# Substitutions in a Minibinder Against a TraR/DksA Family Regulator

The target was a TraR/DksA family transcriptional regulator from the Pseudomonas syringae group, and the binder was a minibinder of 90 residues.

Target sequence: MTKEKLLAMRADDYMNAEQHAFFVELLQNMKVEIHERIEQSRIAIESLDTPADPADAASVEEERHWLVNVIDRDQRMLPQLEMALSRIAEDTFGWCD

Starting binder sequence: MPLDLFVVPPWSGPDGGVTFALIPIEDDPDRVLVARLEFDDGNVLPTLTPEPLTWDEAFDRADEDAPADYIALMRREVEEARARQRAAAA

In silico complex, binder last:
């Protein structure tokens, strides 16, 4: 996506055909990225060990909380993305009254 | 044409959510457009920054809208996503 194309998309029409297509592609790519990140986060959690040293154990627990938080937020986002894409597919009324 | 973007994990309350998509500029790798997407029951309200920002400026803008732990999440996710893209390109 070029700078000039993005700036032109901010022009006079609120949701013209170009803006609509761009937004659909953005939401689809976001959905793909989020699915991939959930999988990568699950793999990362399975790779964590519990070290004997208490300082190292605290660091691993922070990493686990981080990964769980990412998965939780990503899982909450997926239904919103699917609903938004479905509403857009129902024509011009997909995201606003 | 597929977008090359980084999606930040959403910051949300119980009724909806906000997320950021960082969209790299094809001709300017040091800058990014920030798309803030506010979701409410399947409705989406997108907002793009009026001009490209540096990566640091993008994080500073998000700091105005989100808690500090969300900003730390943003920075970490962007760094990991960029590292992933570099590895895939190699």
């Amino acid at each position: 996506m070029t700078k000039e194309k993005l700036l032109a998309m901010r022009a006079d029409d609120y949701m013209n055909a170009e803006q609509h297509a761009f937004f659909v592609e953005l939401l689809q790519n976001m959905k793909v990225e989020i699915h991939e990140r959930i999988e990568q986060s699950r793999i990362a959690i399975e790779s964590l060990d519990t070290p004997a040293d208490p300082a190292d154990a605290a660091s691993v627990e922070e990493e686990r909380h981080w990964l769980v938080n990412v998965i939780d937020r990503d899982q909450r986002m997926l239904p919103q993305l699917e609903m938004a894409l479905s509403r857009i597919a129902e024509d011009t009324f997909g995201w606003c009254d | 044409m597929p977008l090359d973007l980084f999606v930040v994990p959403p910051w949300s309350g119980p009724d909806g959510g906000v997320t950021f998509a960082l969209i790299p500029i094809e001709d300017d790798p040091d800058r990014v457009l920030v798309a803030r997407l506010e979701f409410d029951d399947g409705n989406v309200l997108p907002t793009l920054t009026p001009e490209p920002l540096t990566w640091d400026e993008a994080f500073d803008r998000a700091d105005e809208d989100a808690p500090a732990d969300y900003i730390a999440l943003m920075r970490r996710e962007v760094e990991e996503a960029r590292a992933r893209q570099r590895a895939a390109a190699a």

The target surface considered here was built from helices. It offered nonpolar side chains (F22, F23, L26, L27, M30, M77, L81, A84), an exposed aromatic (W66), and charged residues of both signs, among them E25, E33, E63, R73, R76 and R87. A binder therefore had to supply greasy surface in some places and matched charge in others.

Structures and effects alike were computed, not measured: each verdict below rests on how a model judged the predicted interface. The starting binder could not be placed on the target with any confidence, so its contacts could not be read. Each mutant was compared with the incumbent, the best design up to that point.

## 1. G42V, N43D

Once G42V and N43D were introduced together, the interaction between this binder and the target was predicted to weaken. The starting design remained the incumbent. G42 sat in a loop and N43 at the start of strand 4. Neither the old nor the new side chains had a reliable position against the target, so contacts do not explain the result, and the two substitutions cannot be separated.

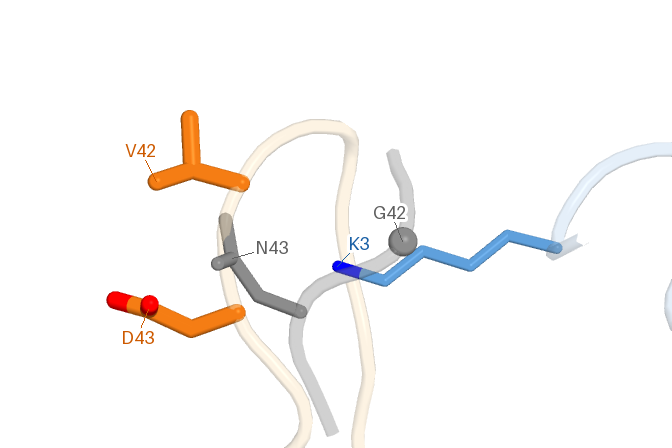
Close-up of G42V and N43D near target residue K3, with the old side chains in gray, the new ones in orange and the target in blue. These views use one predicted model apiece and draw its polar contacts as dashes; the text counts only contacts that most of the models share.

## 2. F39G, V44P, R76E

F39G, V44P and R76E on the target: probable impairment, by prediction. The incumbent was kept. F39 lay in strand 3, V44 in strand 4 and R76 in helix 2. The placement was again too uncertain to show contacts. One inference is that the triple mutant suffered from the loss of nonpolar surface, since glycine has no side chain to replace the phenylalanine ring, but no single substitution can be blamed.

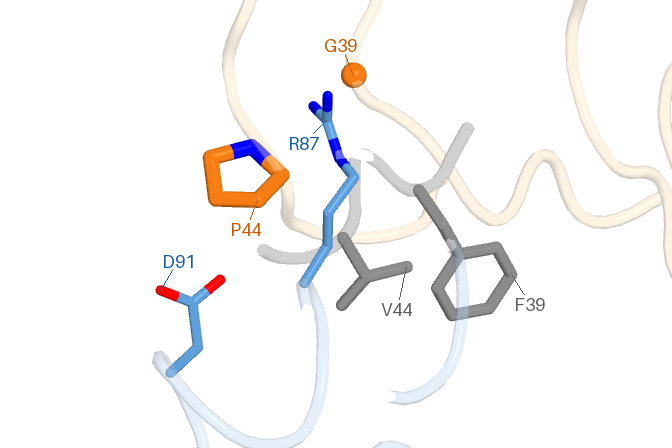
Close-up of F39G and V44P, with target residues R87 and D91 drawn.

## 3. E51G

Let's talk about E51G. It was predicted to help binding to the target, and the mutant became the new incumbent. Position 51 lay in a loop, and the new glycine made no lasting contact with the target. The benefit must therefore have been indirect. Perhaps glycine's flexibility suited the loop, though the contacts cannot confirm it. What did change was that the complex could now be placed well enough for the incumbent's contacts to be read.

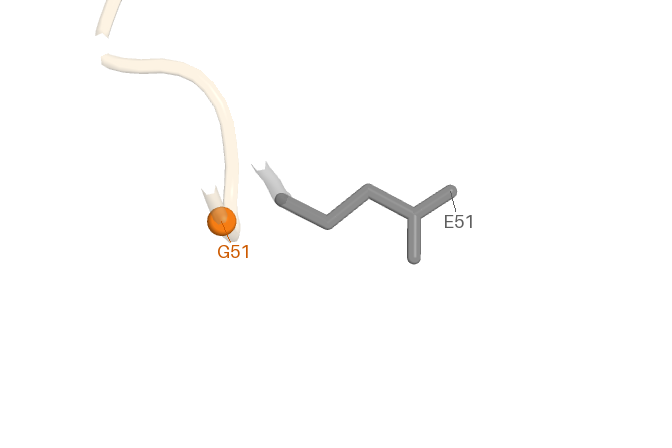
Close-up of E51G, where no target residue is near enough to be drawn.

## 4. L3R, A21G, R76G

Computed for L3R, A21G and R76G: much weaker binding to the target. The incumbent stood. In it, the binder's L3, in the N-terminal loop, lay against the target's E25, L26 and N29. A21, in strand 2, rested on M30. R76, in helix 2, paired its charge with the target's E63 and covered W66. In the triple mutant the placement was lost, and these contacts with it. The likely reason is that nonpolar surface and a charge partner were removed together; their separate shares are unknown.

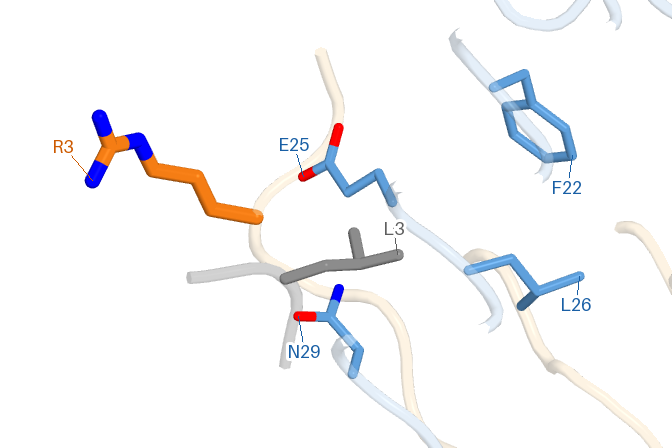
Close-up of L3R, with target residues F22, E25, L26 and N29 drawn.

## 5. I23Y, R76Q

Assuming the binder acquired I23Y and R76Q, the complex with the target was predicted to be less stable. The incumbent was retained. I23, in strand 2, had only grazed the target's F22 and L26, whereas R76 had held the salt bridge to E63 and lain over W66. The double mutant had no dependable placement. Glutamine is uncharged and cannot form a salt bridge with E63, which may account for part of the loss, but I23Y was present too.

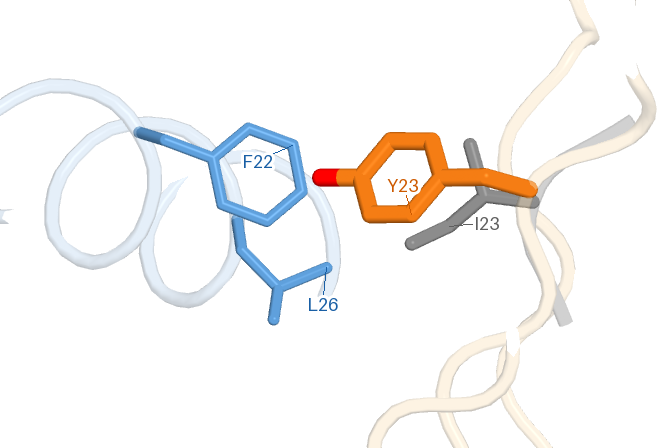
Close-up of I23Y laid onto the earlier pose, with target residues F22 and L26 drawn.

## 6. G17W, L73E

Once G17W and L73E were introduced, the interaction between this binder and the target was predicted to strengthen, and the double mutant became the incumbent. G17, in strand 2, had made no lasting contact; W17 lay against the target's R76, plausibly because tryptophan has a broad side chain where glycine has none. In helix 2, L73 had touched W66 and V70, while E73 kept only W66.

Elsewhere, the binder's F39 settled on L27 and its Y70 on R73. In exchange, L3 lost E25 and L26, and the salt bridge from the binder's R76 to E63 disappeared. The gain belongs to the pair, not to either substitution alone.

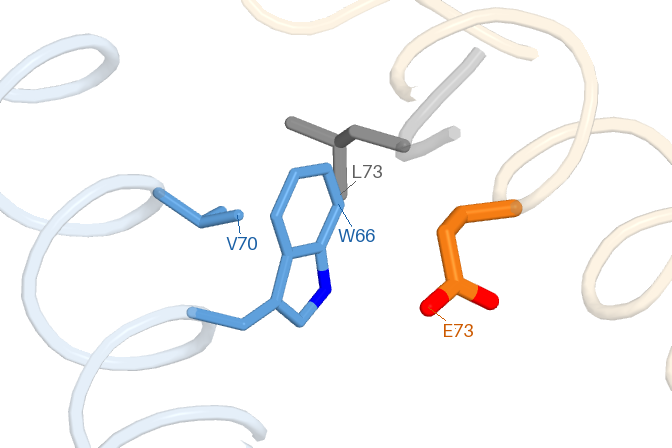
Close-up of L73E, with target residues W66 and V70 drawn.

## 7. M1S, E38Q

M1S and E38Q on the target: probable improvement, by prediction. The double mutant was carried forward as the incumbent. M1 lay in the N-terminal loop and E38 in strand 3, and neither position had a lasting contact with the target before or after. The one recorded change was a loss, as the binder's V44 moved off L27. The contacts do not explain this gain.

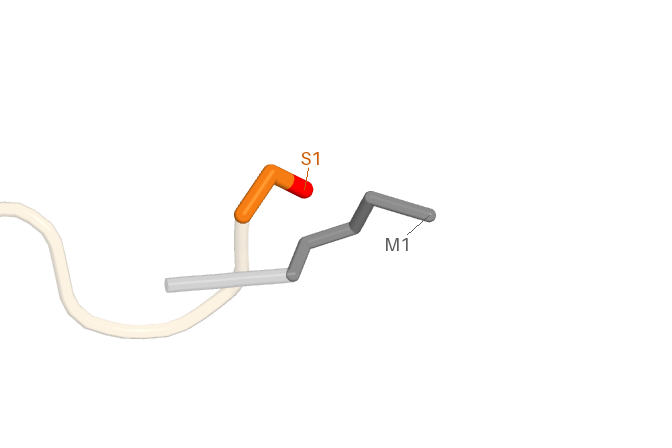
Close-up of M1S, where no target residue is near enough to be drawn.

## 8. N43D

Let's talk about N43D, this time on its own. It was predicted to leave binding to the target essentially unchanged, so the incumbent stayed. N43 had made only slight contact with the target's R87 and G94. D43 formed a salt bridge with R87, as opposite charges allow, and the binder's V7 came to rest on M77. The new charge pair apparently brought little net benefit, perhaps because both charged groups must give up water to meet.

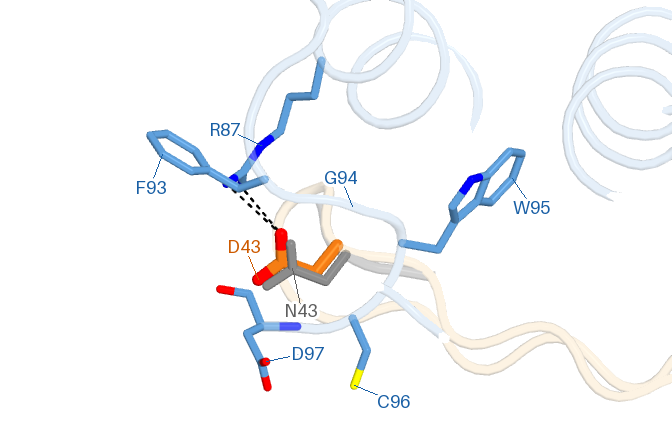
Close-up of N43D, with target residues including R87 and G94 drawn.

## 9. N43D, T47I, F59Y

Computed for N43D, T47I and F59Y: tighter binding to the target. The triple mutant became the incumbent. D43 again paired with the target's R87. I47, in strand 4, and Y59, in helix 1, made no lasting contact, like the residues they replaced.

Other parts of the interface changed: the backbone of L3 bonded to N29, the backbone of D41 bonded to Q80, and the binder's R76 regained its salt bridge with E63. Because N43D alone had made little difference, the gain seems to have needed T47I, F59Y or the combination. Which one mattered is unresolved.

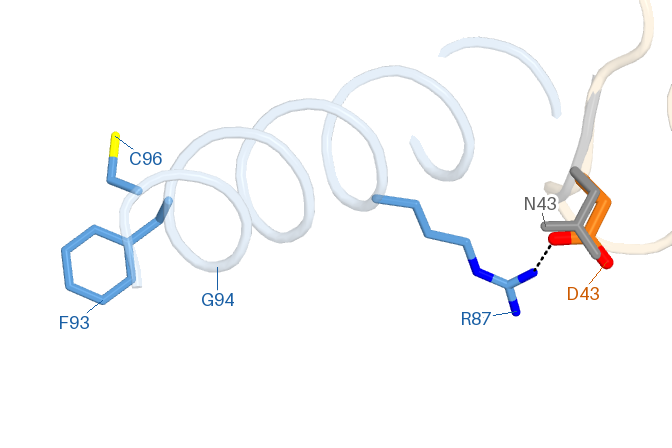
Close-up of N43D in the triple mutant, with target residues including R87 and G94 drawn.

## 10. V8L, T49A, A66M

Assuming the binder acquired V8L, T49A and A66M, the complex with the target was predicted to be far less stable. The incumbent was unchanged. All three positions lay in loops. Residue 8 skimmed the target's R37 before and after, and the other two made no lasting contact.

The visible differences lay elsewhere. In the binder, R76 left W66, E77 left V70 and R84 left Q40, while P9 gained V70 and W11 gained R73. The helix 2 contacts were evidently disturbed, but the contacts do not show which substitution was responsible.

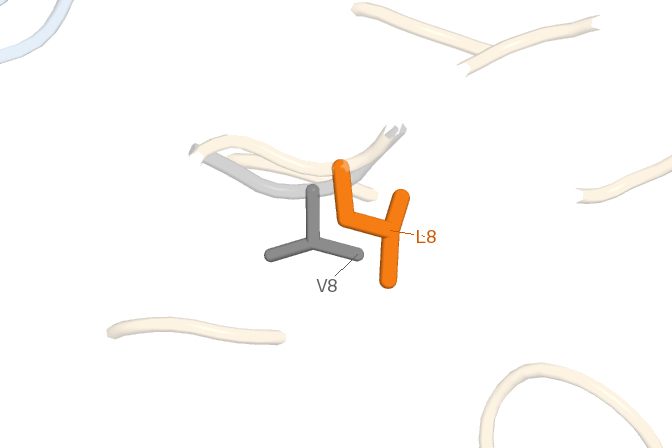
Close-up of V8L, where no target residue is near enough to be drawn.

## 11. Y70E

Once Y70E was introduced, the interaction between this binder and the target was predicted to weaken, and the incumbent held its place. Y70, in helix 2, had lain against the target's R73. E70 formed a salt bridge with R73 and also touched W66, yet the result was worse. The contacts of R76 with W66, E77 with V70 and R84 with Q40 were lost, while P9 gained V70 and W17 gained R73. A fair inference is that the charge pair did not repay the loss of the tyrosine's aromatic surface.

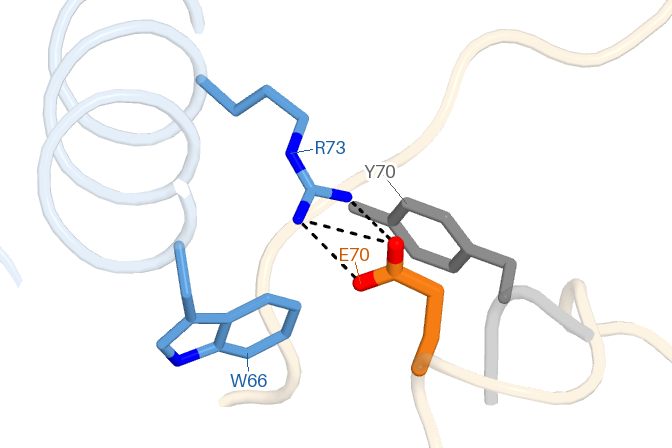
Close-up of Y70E, with target residues W66 and R73 drawn.

## 12. P2S, R76L

P2S and R76L on the target: probable severe impairment, by prediction. The incumbent remained. P2, in the N-terminal loop, had brushed N29, and S2 made no lasting contact. R76 had bridged to E63 and covered W66; L76 did neither. Leucine is nonpolar and cannot answer the charge of E63, which probably contributed, although P2S was not tested apart.

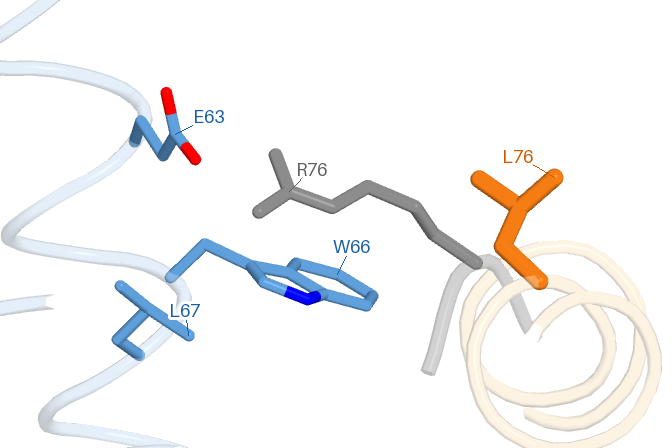
Close-up of R76L, with target residues E63, W66 and L67 drawn.

## 13. P46D, T49A

Let's talk about P46D and T49A. Together they were predicted to hurt binding to the target badly, and the incumbent was kept. P46, in strand 4, had lain against the target's F23, while T49, in the following loop, had no lasting contact. The double mutant could not be placed reliably. Aspartate's charge is a poor match for the nonpolar ring of F23, a plausible reason for the loss, though T49A may have contributed.

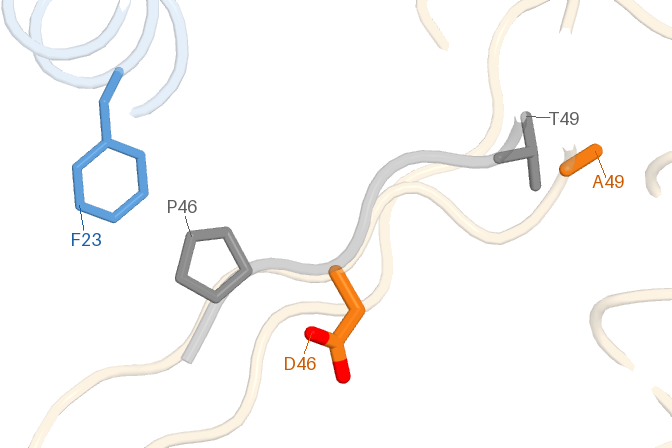
Close-up of P46D and T49A laid onto the earlier pose, with target residue F23 drawn.

## 14. F6L, E73D

Computed for F6L and E73D: much weaker binding to the target. The incumbent was retained. F6, in the N-terminal loop, had touched E33 lightly, and L6 did not. E73 had lain against W66, but D73 lost that contact, perhaps because aspartate is shorter by one carbon. L5 also left E33, and the backbone hydrogen bonds from P10 to R73 and from D41 to Q80 vanished, while P46 picked up M15. The two substitutions cannot be told apart.

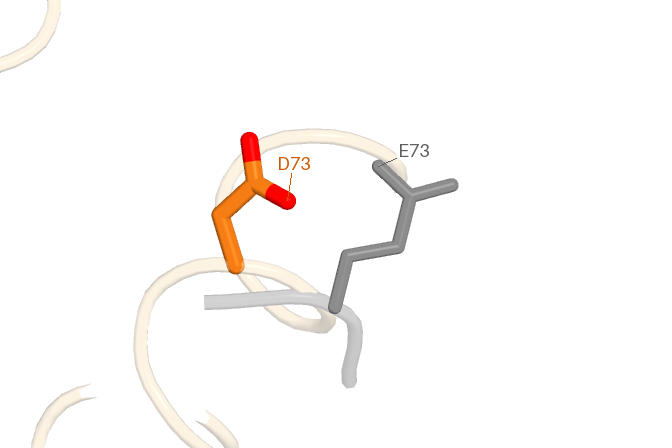
Close-up of E73D, where no target residue is near enough to be drawn.

## 15. V8L, P50A

Assuming the binder acquired V8L and P50A, the complex with the target was predicted to be about as stable as before. The incumbent stayed. L8 skimmed R37 just as V8 had, and position 50, in a loop, had no lasting contact with either residue. Nearby, I47 took over from P46 against F23, one nonpolar side chain replacing another, which fits the neutral result.

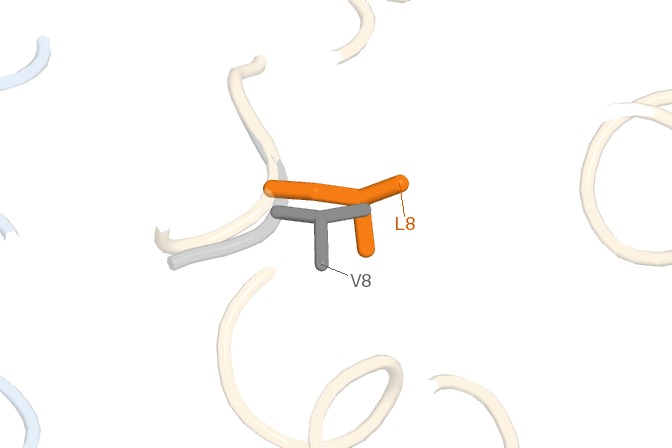
Close-up of V8L beside P50A, where no target residue is near enough to be drawn.

## 16. D40R

Once D40R was introduced, the interaction between this binder and the target was predicted to persist essentially unaltered, so the incumbent was not replaced. Residue 40, in strand 3, made only marginal contact with Q80, whether aspartate or arginine. Q80 is uncharged, so reversing the binder's charge there may simply have mattered little. L3 gained F22 and L5 lost E33.

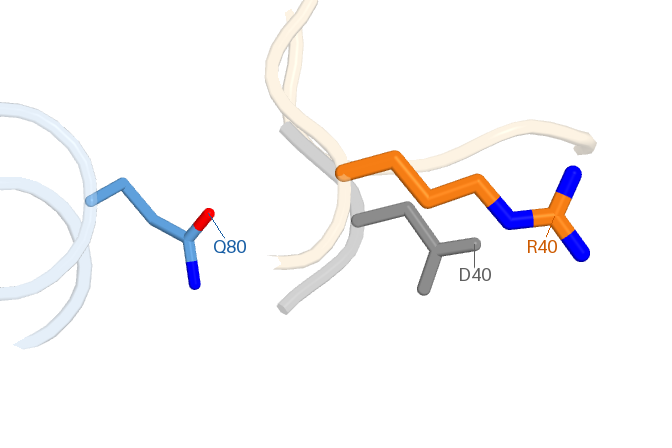
Close-up of D40R, with target residue Q80 drawn.

## The Best Design

The best design was the triple mutant carrying N43D, T47I and F59Y, built on E51G, G17W, L73E, M1S and E38Q. It was predicted to bind far better than the starting design, and its computed interface was placed with confidence. Whether it binds in reality is unknown.

Best binder sequence: SPLDLFVVPPWSGPDGWVTFALIPIEDDPDRVLVARLQFDDGDVLPILTPGPLTWDEAYDRADEDAPADYIAEMRREVEEARARQRAAAA

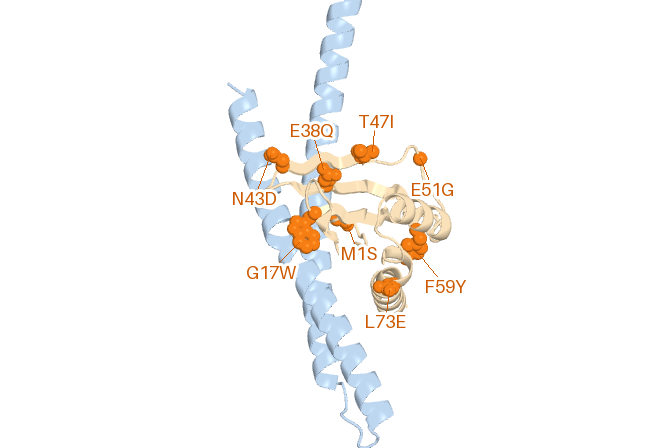
The whole complex, with the target in pale blue, the binder in pale orange and the side chains that differ from the start as orange spheres.

## What This Target Wants from a Binder

The predictions favored a nonpolar face on the binder's loop and strands. L3, L5 and V7 covered the stretch from E25 to I34, while F39, the broadest contact, sat among L27, M77, Q80, L81 and A84. P46 and L48 met F23 and F22. Replacing L3 with arginine or P46 with aspartate went with large predicted losses, though always alongside other substitutions.

Around W66, the predictions favored a helix with specific side chains. Position 76 seemed to want arginine, which can both pair with E63 and cover W66: glutamate, glycine, glutamine and leucine all appeared in weaker mutants, but never alone. Position 70 favored tyrosine over glutamate, the clearest lesson here because that substitution was tested singly. Glutamate at 73 came with a gain and aspartate with a large loss, each in company.

Other positions were more forgiving. Asparagine and aspartate at 43 were nearly equivalent when compared alone, despite the salt bridge to R87, and position 40 accepted either charge. Glycine at 51 helped without touching the target, a reminder that residues outside the interface can matter. On balance, the predictions advise against trading nonpolar or aromatic surface for charge, even where a new salt bridge forms, and against removing the arginine that faces E63.